The binder covers a patch of phosphohistidine phosphatase built around an exposed strand, whose backbone is available for hydrogen bonding. Hydrophobic side chains lie on and beside this strand, and the surrounding loops and helices carry several acidic residues.

The target sequence: MRHAKAEKDSESGEDFDRVLAPRGREEARSVAEALKAYGVKPDFALVSSAARTQGTFEEVKAVLGDIPALVSEDFYNAGSEALRRAVEAHENDGQCLIVVAHNPGLQYLVAEYLFEGAAGPDITDKVRSNYPTATATVFEIDAAGRPIYDGIYLAK

The starting design, a 76-residue minibinder: SEENKRRLKKVKELVEEFLRRKGLPYKLKGVAGESPNDVYVWVKELKLEDARELIKFLMERGLAPVVDNRKPDEPP

Predicted complex (target, then binder):
Amino acid sequence: MRHAKAEKDSESGEDFDRVLAPRGREEARSVAEALKAYGVKPDFALVSSAARTQGTFEEVKAVLGDIPALVSEDFYNAGSEALRRAVEAHENDGQCLIVVAHNPGLQYLVAEYLFEGAAGPDITDKVRSNYPTATATVFEIDAAGRPIYDGIYLAK
Amino acid sequence: SEENKRRLKKVKELVEEFLRRKGLPYKLKGVAGESPNDVYVWVKELKLEDARELIKFLMERGLAPVVDNRKPDEPP
Repeated sequence: MRHAKAEKDSESGEDFDRVLAPRGREEARSVAEALKAYGVKPDFALVSSAARTQGTFEEVKAVLGDIPALVSEDFYNAGSEALRRAVEAHENDGQCLIVVAHNPGLQYLVAEYLFEGAAGPDITDKVRSNYPTATATVFEIDAAGRPIYDGIYLAK
Repeated sequence: SEENKRRLKKVKELVEEFLRRKGLPYKLKGVAGESPNDVYVWVKELKLEDARELIKFLMERGLAPVVDNRKPDEPP
């Protein structure tokens, strides 16, 4: 899941400290409600320590309930390779992992998974061209370890 | 509020015990939370492998821990 819409600036002036905009809280909640309605039940989370990713995760928990999490600066603006390593290190820590992070690293990882799962060019090209704030993409890992595309949820 | 303070003190004691067993000079910077099982735990510069183990340790005790390994001395 990409973090939701954030304020343009922060009180500190640091990008790390930019909080969610009021619209961003609505975005995160709408996507979390769609995930709940579809029956997605995260039981572990990897979350960037940035204010906007933690704020997004708080809205997710408000809808989906308590979720054990690792919050780390190692995920702040992390590339797809670093995010993939973190996902793989925790693949046995639950039944459903949610990752709350940043573009372009998250966008690239989603596109890589879509390709590996043979989701087809339509969804893969869509994700490569644009991956908006609060967007969540769901994969089911098959018996061969392939990430099979199982839906994309955009904020309203 | 007194019940929540007691709960957080117990969580702090569990985390301190875990860190002591590791034998590494990790520093517990804070424990917070408003819900019965959702607790925020900040251990400065905790290695990811140790953070994963701490999460499992607390989950085995019925908690839903949020473990943060931030390097700055200020909370997020």

All structures and effects on binding here are computed predictions rather than measurements. Each mutant is made from, and compared with, the parent sequence, meaning the best design so far. Edits are carried forward only where stated.

## Mutant 1: p.Arg52Lys + p.Asn69Lys

Binder Arg52, in the second helix, lies against target His90 and forms a salt bridge with target Asp93. Binder Asn69, in a loop, hydrogen-bonds to target Val71 and Ser72. The binder bearing both lysines is predicted to engage the target far less tightly than the parent sequence does. No reliable bound arrangement emerges. Lysine may reproduce neither side chain's hydrogen bonding, but the edits cannot be separated.

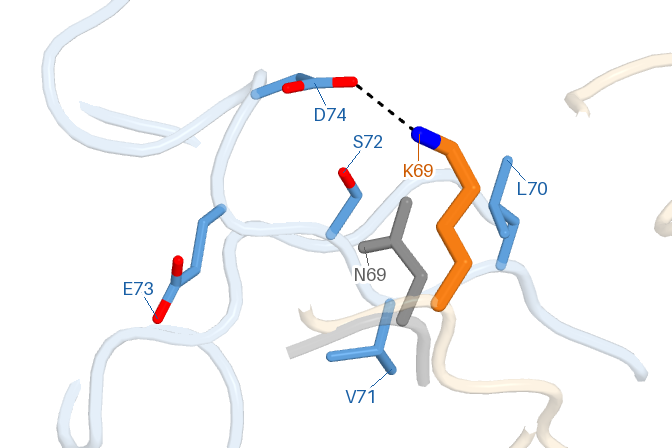
The p.Asn69Lys edit near target Val71, Ser72 and Glu73, with the old side chain gray, the new one orange and target residues blue. Only one of the repeated predictions is pictured each time, with dashes for its possible hydrogen bonds; the text follows the consensus of the predictions, so the two can differ.

## Mutant 2: p.Ala64Ser

Binder Ala64, in the third strand, rests on target Asp66 and Pro68. With the parent sequence as the baseline, serine keeps predicted affinity about level. It only grazes target Asp66, Ile67 and Pro68, suggesting that a small hydroxyl is tolerated but adds little.

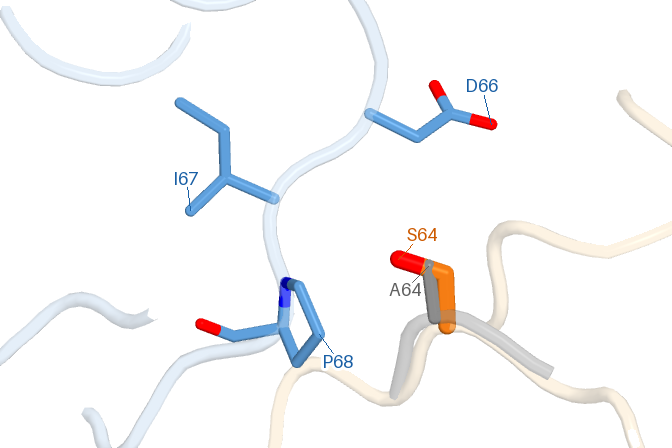
The p.Ala64Ser edit beside target Asp66, Ile67 and Pro68.

## Mutant 3: p.Leu48Lys + p.Arg52His + p.Pro76Asp

On the binder's second helix, Leu48 touches target Leu70 and Asp74, and Arg52 meets target His90 and Asp93. The binder's terminal Pro76 has no lasting contact. From what the model says, these edits likely diminish binding greatly. The binder's placement becomes uncertain. Histidine, shorter than arginine and mostly neutral, may fail to sustain the salt bridge, though the other edits could contribute.

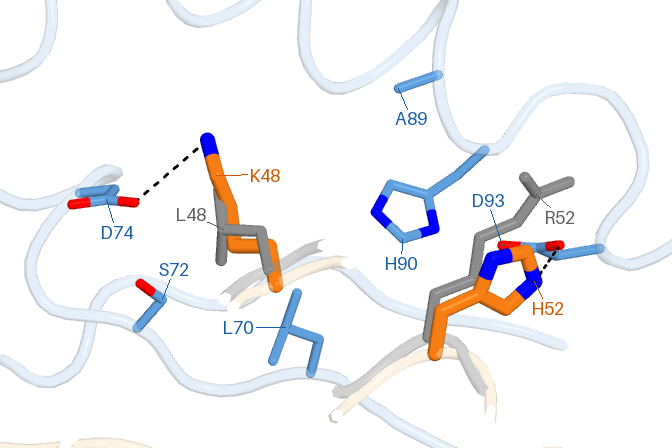
The p.Arg52His and p.Leu48Lys edits with target Leu70, Asp74, His90 and Asp93.

## Mutant 4: p.Ala64Phe + p.Val66Gln + p.Pro72Leu

In the binder's third strand, Ala64 contacts target Asp66 and Pro68, and Val66 contacts target Ala69. Binder Pro72, in a loop, brushes target Glu73. This mutant is a weaker predicted hit than the parent sequence. Its contacts cannot be assigned with confidence, but added bulk or polarity along the strand may spoil the fit.

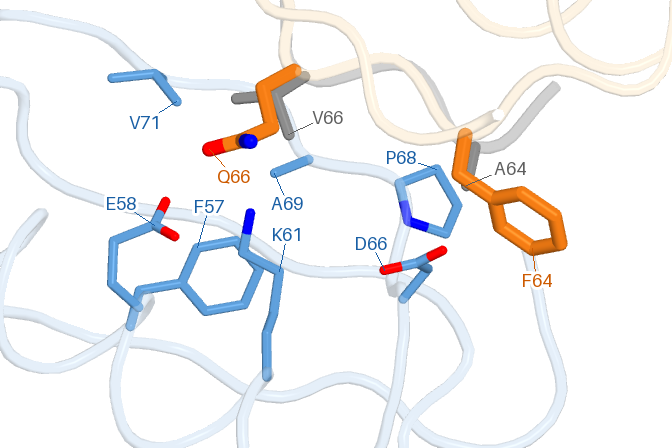
The p.Val66Gln and p.Ala64Phe edits near target Asp66, Pro68 and Ala69.

## Mutant 5: p.Leu48Glu + p.Ala64Gly

Binder Leu48 sits against target Leu70 and Asp74, and binder Ala64 against target Asp66 and Pro68. The substitutions sharply reduce predicted affinity, leaving no dependable complex. Glutamate may be repelled by target Asp74, while glycine may loosen the binder's strand.

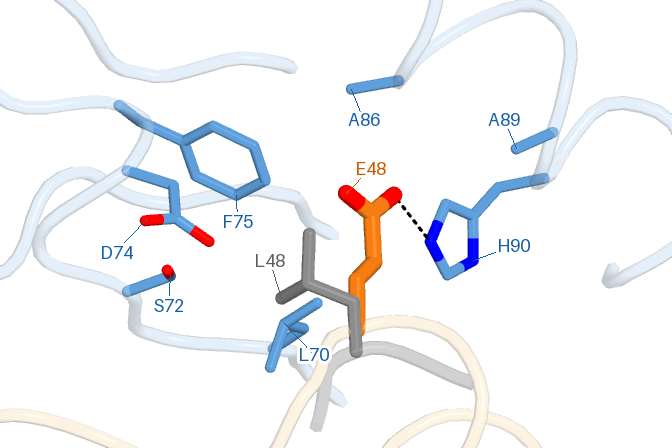
The p.Leu48Glu edit with target Leu70, Ser72 and Asp74.

## Mutant 6: p.Asp38Val + p.Arg52Lys

Binder Asp38, in the second strand, forms a salt bridge with target Lys61 while lying against the like-charged target Asp66. Binder Arg52 pairs with target Asp93. In the presence of these edits, modelled binding appears greatly diminished, and the binder finds no clear placement. Valine cannot form a salt bridge, and lysine lacks arginine's flat guanidinium group. Either could matter, since p.Arg52Lys again has a companion edit.

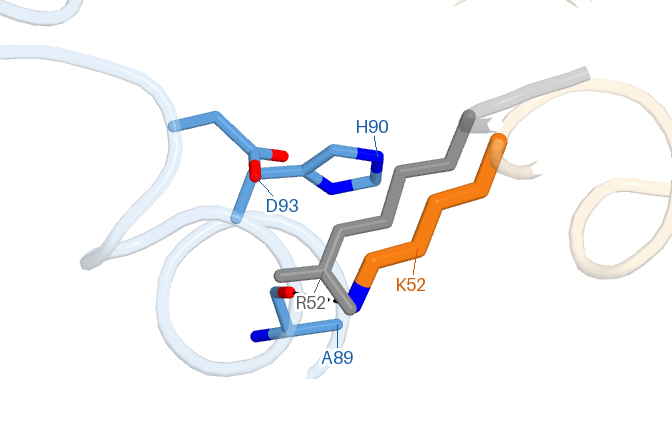
The p.Arg52Lys edit near target Ala89, His90 and Asp93.

## Mutant 7: p.Tyr40Phe + p.Lys56Glu

Binder Tyr40, in the second strand, makes no consistent contact, whereas binder Lys56, in the second helix, forms a salt bridge with target Asp93. The binder bearing these edits is expected to engage the target far less tightly than the parent sequence does. Its bound position is unresolved. Repulsion between the new glutamate and target Asp93 is plausible, although the lost tyrosine hydroxyl may also count.

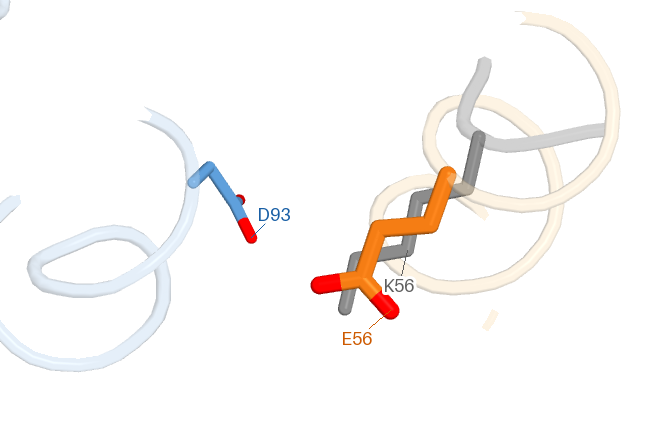
The p.Lys56Glu edit and target Asp93.

## Mutant 8: p.Leu48Ile + p.Ala64Lys

Binder Leu48 contacts target Leu70 and Asp74, and binder Ala64 contacts target Asp66 and Pro68. With the parent sequence as the baseline, the pair lowers computed affinity. Both new residues keep those partners, and isoleucine also reaches target Phe75, so the contacts do not explain the loss.

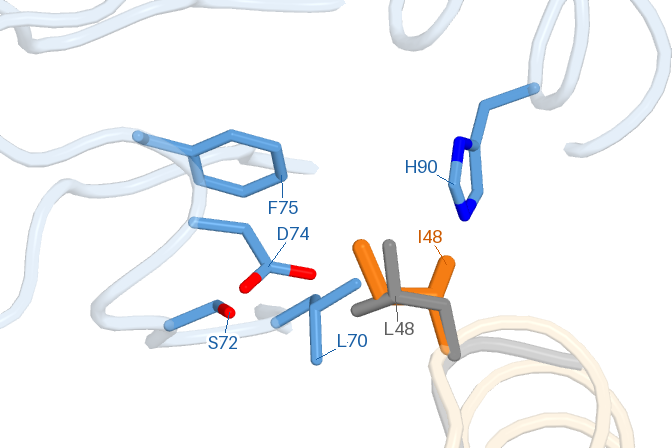
The p.Leu48Ile edit with target Leu70, Asp74 and Phe75.

## Mutant 9: p.Asn37Tyr + p.Lys71Asn

The binder's loop residues Asn37 and Lys71 lightly touch target Asp66 and Glu73, respectively. From what the model says, these edits likely diminish binding. Tyrosine keeps the glancing contact, while the new asparagine has no regular partner. Removing a positive charge near target Glu73 may cost some attraction, but the evidence is thin.

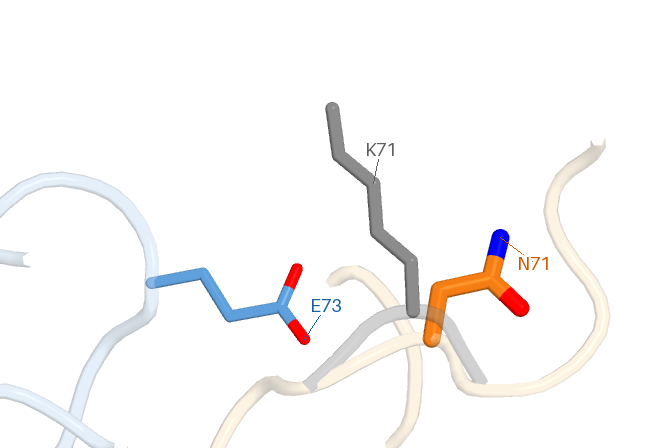
The p.Lys71Asn edit and target Glu73.

## Mutant 10: p.Ile55Met + p.Pro65Ile + p.Asp68Met

Binder Ile55, in the second helix, rests on target Phe44 and Leu70. In the binder's third strand, Pro65 touches target Pro68 and bonds backbone to backbone with target Ala69, while Asp68 contacts target Val71. This mutant is a far weaker predicted hit than the parent sequence, with no trustworthy bound structure. The edits may disturb hydrophobic packing, strand pairing or both.

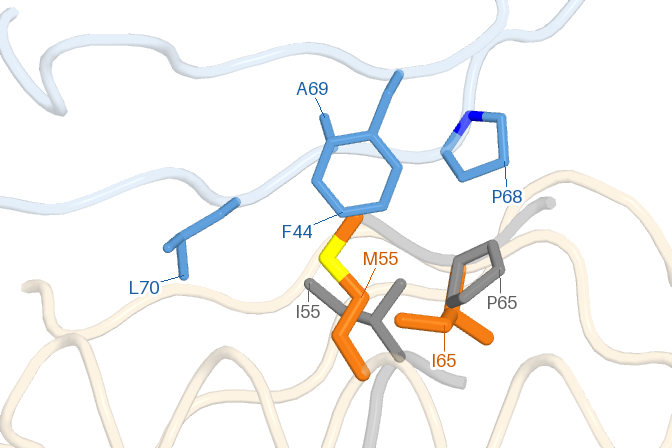
The p.Ile55Met and p.Pro65Ile edits with target Phe44, Pro68, Ala69 and Leu70.

## Mutant 11: p.Ser35Lys + p.Pro65Val + p.Asp68Val

Binder Ser35, in a loop, skims target Asp66. Binder Pro65 meets target Pro68 and Ala69, and binder Asp68 meets target Val71. The substitutions greatly reduce predicted affinity, and the docking is uncertain. Valine generally suits strands, so strand preference alone seems insufficient. This mutant and the previous one both replace binder Pro65 and Asp68, hinting that at least one matters.

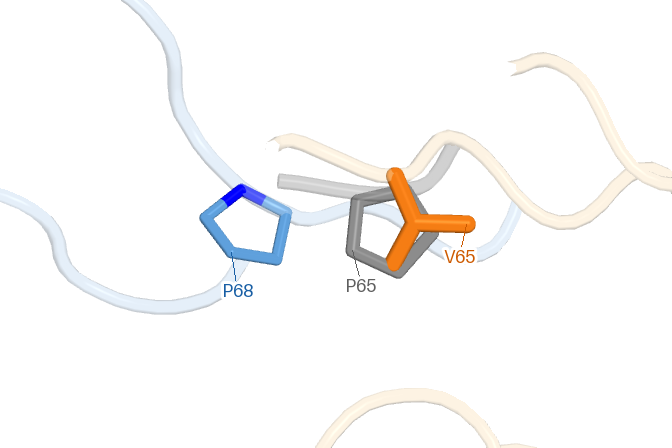
The p.Pro65Val edit beside target Pro68.

## Mutant 12: p.Pro72Ser

Binder Pro72, in the loop after the third strand, makes only marginal contact with target Glu73. In the presence of serine, modelled binding appears enhanced, and the edit joins the parent sequence. The contact stays marginal and does not explain the gain. Releasing proline's backbone constraint may let the loop settle more comfortably.

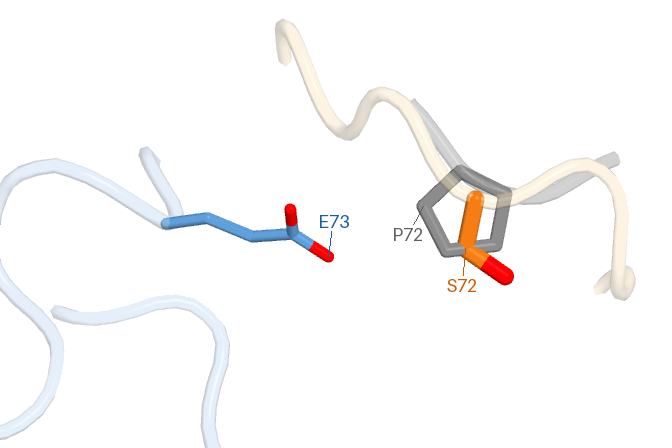
The p.Pro72Ser edit beside target Glu73.

## Mutant 13: p.Leu46Ala + p.Leu48Asn

Binder Leu46, in a loop, has no stable target contact, and in this parent sequence binder Leu48 rests on target Leu70. The binder bearing both edits is predicted to engage the target more tightly than the parent sequence does, and both are carried forward.

Binder Asn48 keeps the contact with target Leu70 and adds hydrogen bonds to target Ser72 and Asp74. Elsewhere, binder Lys71 settles against target Glu73. A neutral amide probably suits this boundary between hydrophobic and polar surface. Binder Ala46 gains no contact, though an indirect contribution remains possible.

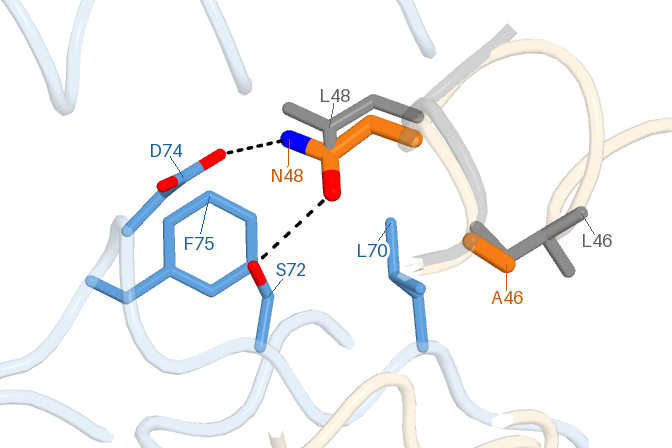
The p.Leu48Asn and p.Leu46Ala edits with target Leu70, Ser72 and Asp74.

## Mutant 14: p.Asn48Arg + p.Lys56Thr + p.Asp68Leu

Binder Asn48 hydrogen-bonds to target Ser72 and Asp74, binder Lys56 pairs with target Asp93, and binder Asp68 touches target Val71. With the parent sequence as the baseline, these edits lower predicted affinity steeply.

Binder Arg48 lies against target Leu70 and His90 and forms a salt bridge with target Asp74. Binder Thr56 loses hold of the target, while binder Leu68 still touches target Val71. Elsewhere, binder Tyr40 gains hydrogen bonds to target Glu58 and Lys61, but binder Asn69 parts from target Ser72. The lost polar contacts, perhaps especially those at that serine, may outweigh the new ones.

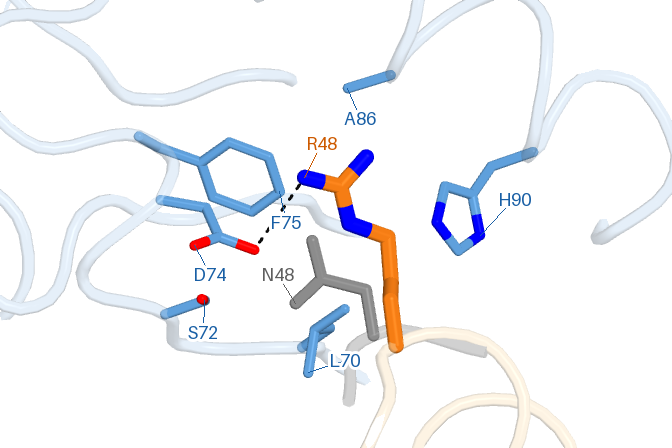
The p.Asn48Arg edit near target Leu70, Ser72, Asp74 and His90.

## Mutant 15: p.Glu34Pro + p.Asn48Asp

Binder Glu34 is a loop residue without a regular target partner, while binder Asn48 meets target Leu70, Ser72 and Asp74. From what the model says, these edits likely diminish binding severely. No convincing complex results. Aspartate has nearly asparagine's shape but would put negative charge beside target Asp74, as glutamate would in mutant 5. Repulsion fits both cases, although proline could also distort its loop.

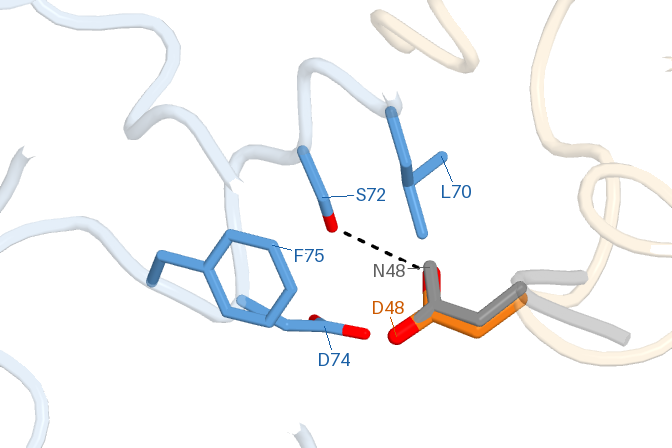
The p.Asn48Asp edit with target Leu70, Ser72 and Asp74.

## Mutant 16: p.Asn37Lys + p.Arg52Thr + p.Pro65Gly

Binder Asn37 grazes target Asp66, binder Arg52 engages target His90 and Asp93, and binder Pro65 bonds to the backbone of target Ala69. This mutant is a far weaker predicted hit than the parent sequence. Lysine and glycine preserve their predecessors' contacts, and binder Ile55 newly touches target Ala69. Threonine reaches target His90 but not Asp93. The missing salt bridge is a likely cause, possibly compounded by glycine's flexibility.

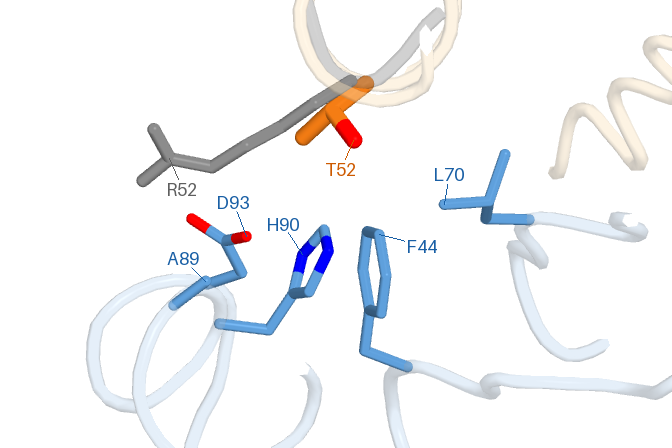
The p.Arg52Thr edit near target His90 and Asp93.

## Mutant 17: p.Glu45Asp + p.Ala64Ser + p.Pro76Leu

The binder's loop residues Glu45 and Pro76 have no persistent target contact, and binder Ala64 lies against target Asp66 and Pro68. The substitutions enhance predicted affinity, and all are kept.

Binder Asp45 remains without a partner, binder Ser64 rests on target Asp66, and binder Leu76 brushes target Gln54. The salt bridge from binder Lys56 to target Asp93 disappears. These contacts do not account for the gain. Since p.Ala64Ser alone is about neutral in the starting design, the other edits or the changed background may be responsible.

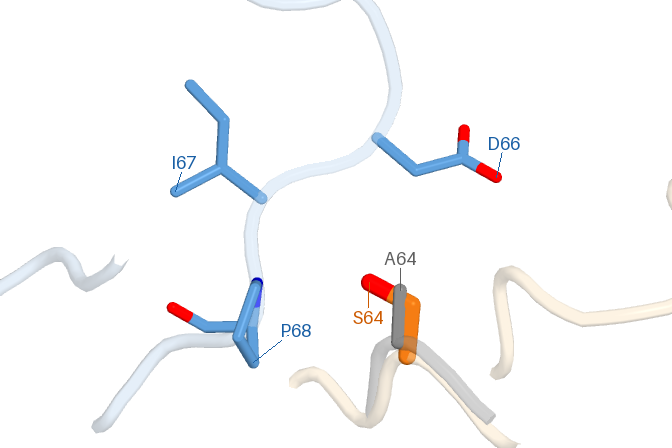
The p.Ala64Ser edit with target Asp66, Ile67 and Pro68.

## What the target wants

The best design overall is mutant 17, which carries p.Glu45Asp + p.Leu46Ala + p.Leu48Asn + p.Ala64Ser + p.Pro72Ser + p.Pro76Leu. It is predicted to bind far better than the starting design, with a confidently modelled interface.

Its sequence: SEENKRRLKKVKELVEEFLRRKGLPYKLKGVAGESPNDVYVWVKDAKNEDARELIKFLMERGLSPVVDNRKSDEPL

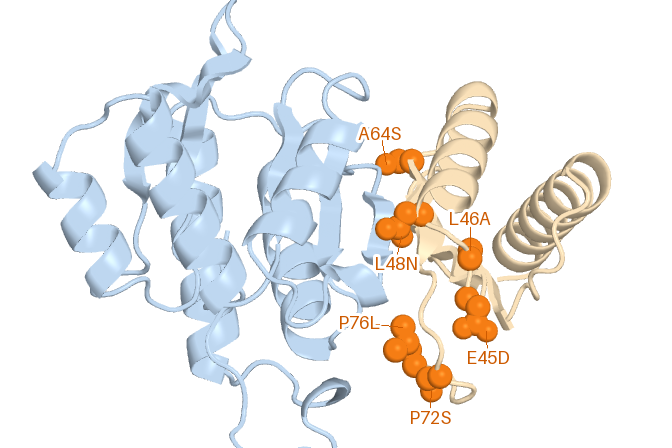
The whole final complex, with the target pale blue, the binder pale orange and side chains that differ from the start as orange spheres.

The predictions favor a binder that pairs with the target's exposed strand, here through backbone hydrogen bonds from binder Pro65, Val67 and Asn69 to target Ala69 and Val71. Alongside, binder Val66 touches target Ala69, and a small alanine or serine fits binder position 64. Polar side chains extend the pairing: in the final design, binder Asp68 hydrogen-bonds to target Ser49 and Gln54, and binder Asn69 to target Ser72. Binder Arg70 and Lys71 lie against target Glu73, and serine is favored over proline at binder position 72.

On the binder's second helix, hydrophobic Ile55 and Met59 cover target Phe44, Leu70 and Pro68. Nearby, the predictions favor a neutral amide at binder position 48, facing target Ser72 and Asp74, and arginine at binder position 52, facing target His90 and Asp93. Binder Asp38 keeps its salt bridge with target Lys61, whereas the one from binder Lys56 appears dispensable.

The predictions disfavor acidic residues at binder positions 48 and 56, bulky ones at 64, and replacement of binder Arg52, Pro65 or Asp68. Each of these cautions is inferred from mutants with several edits, so none is established for a single position.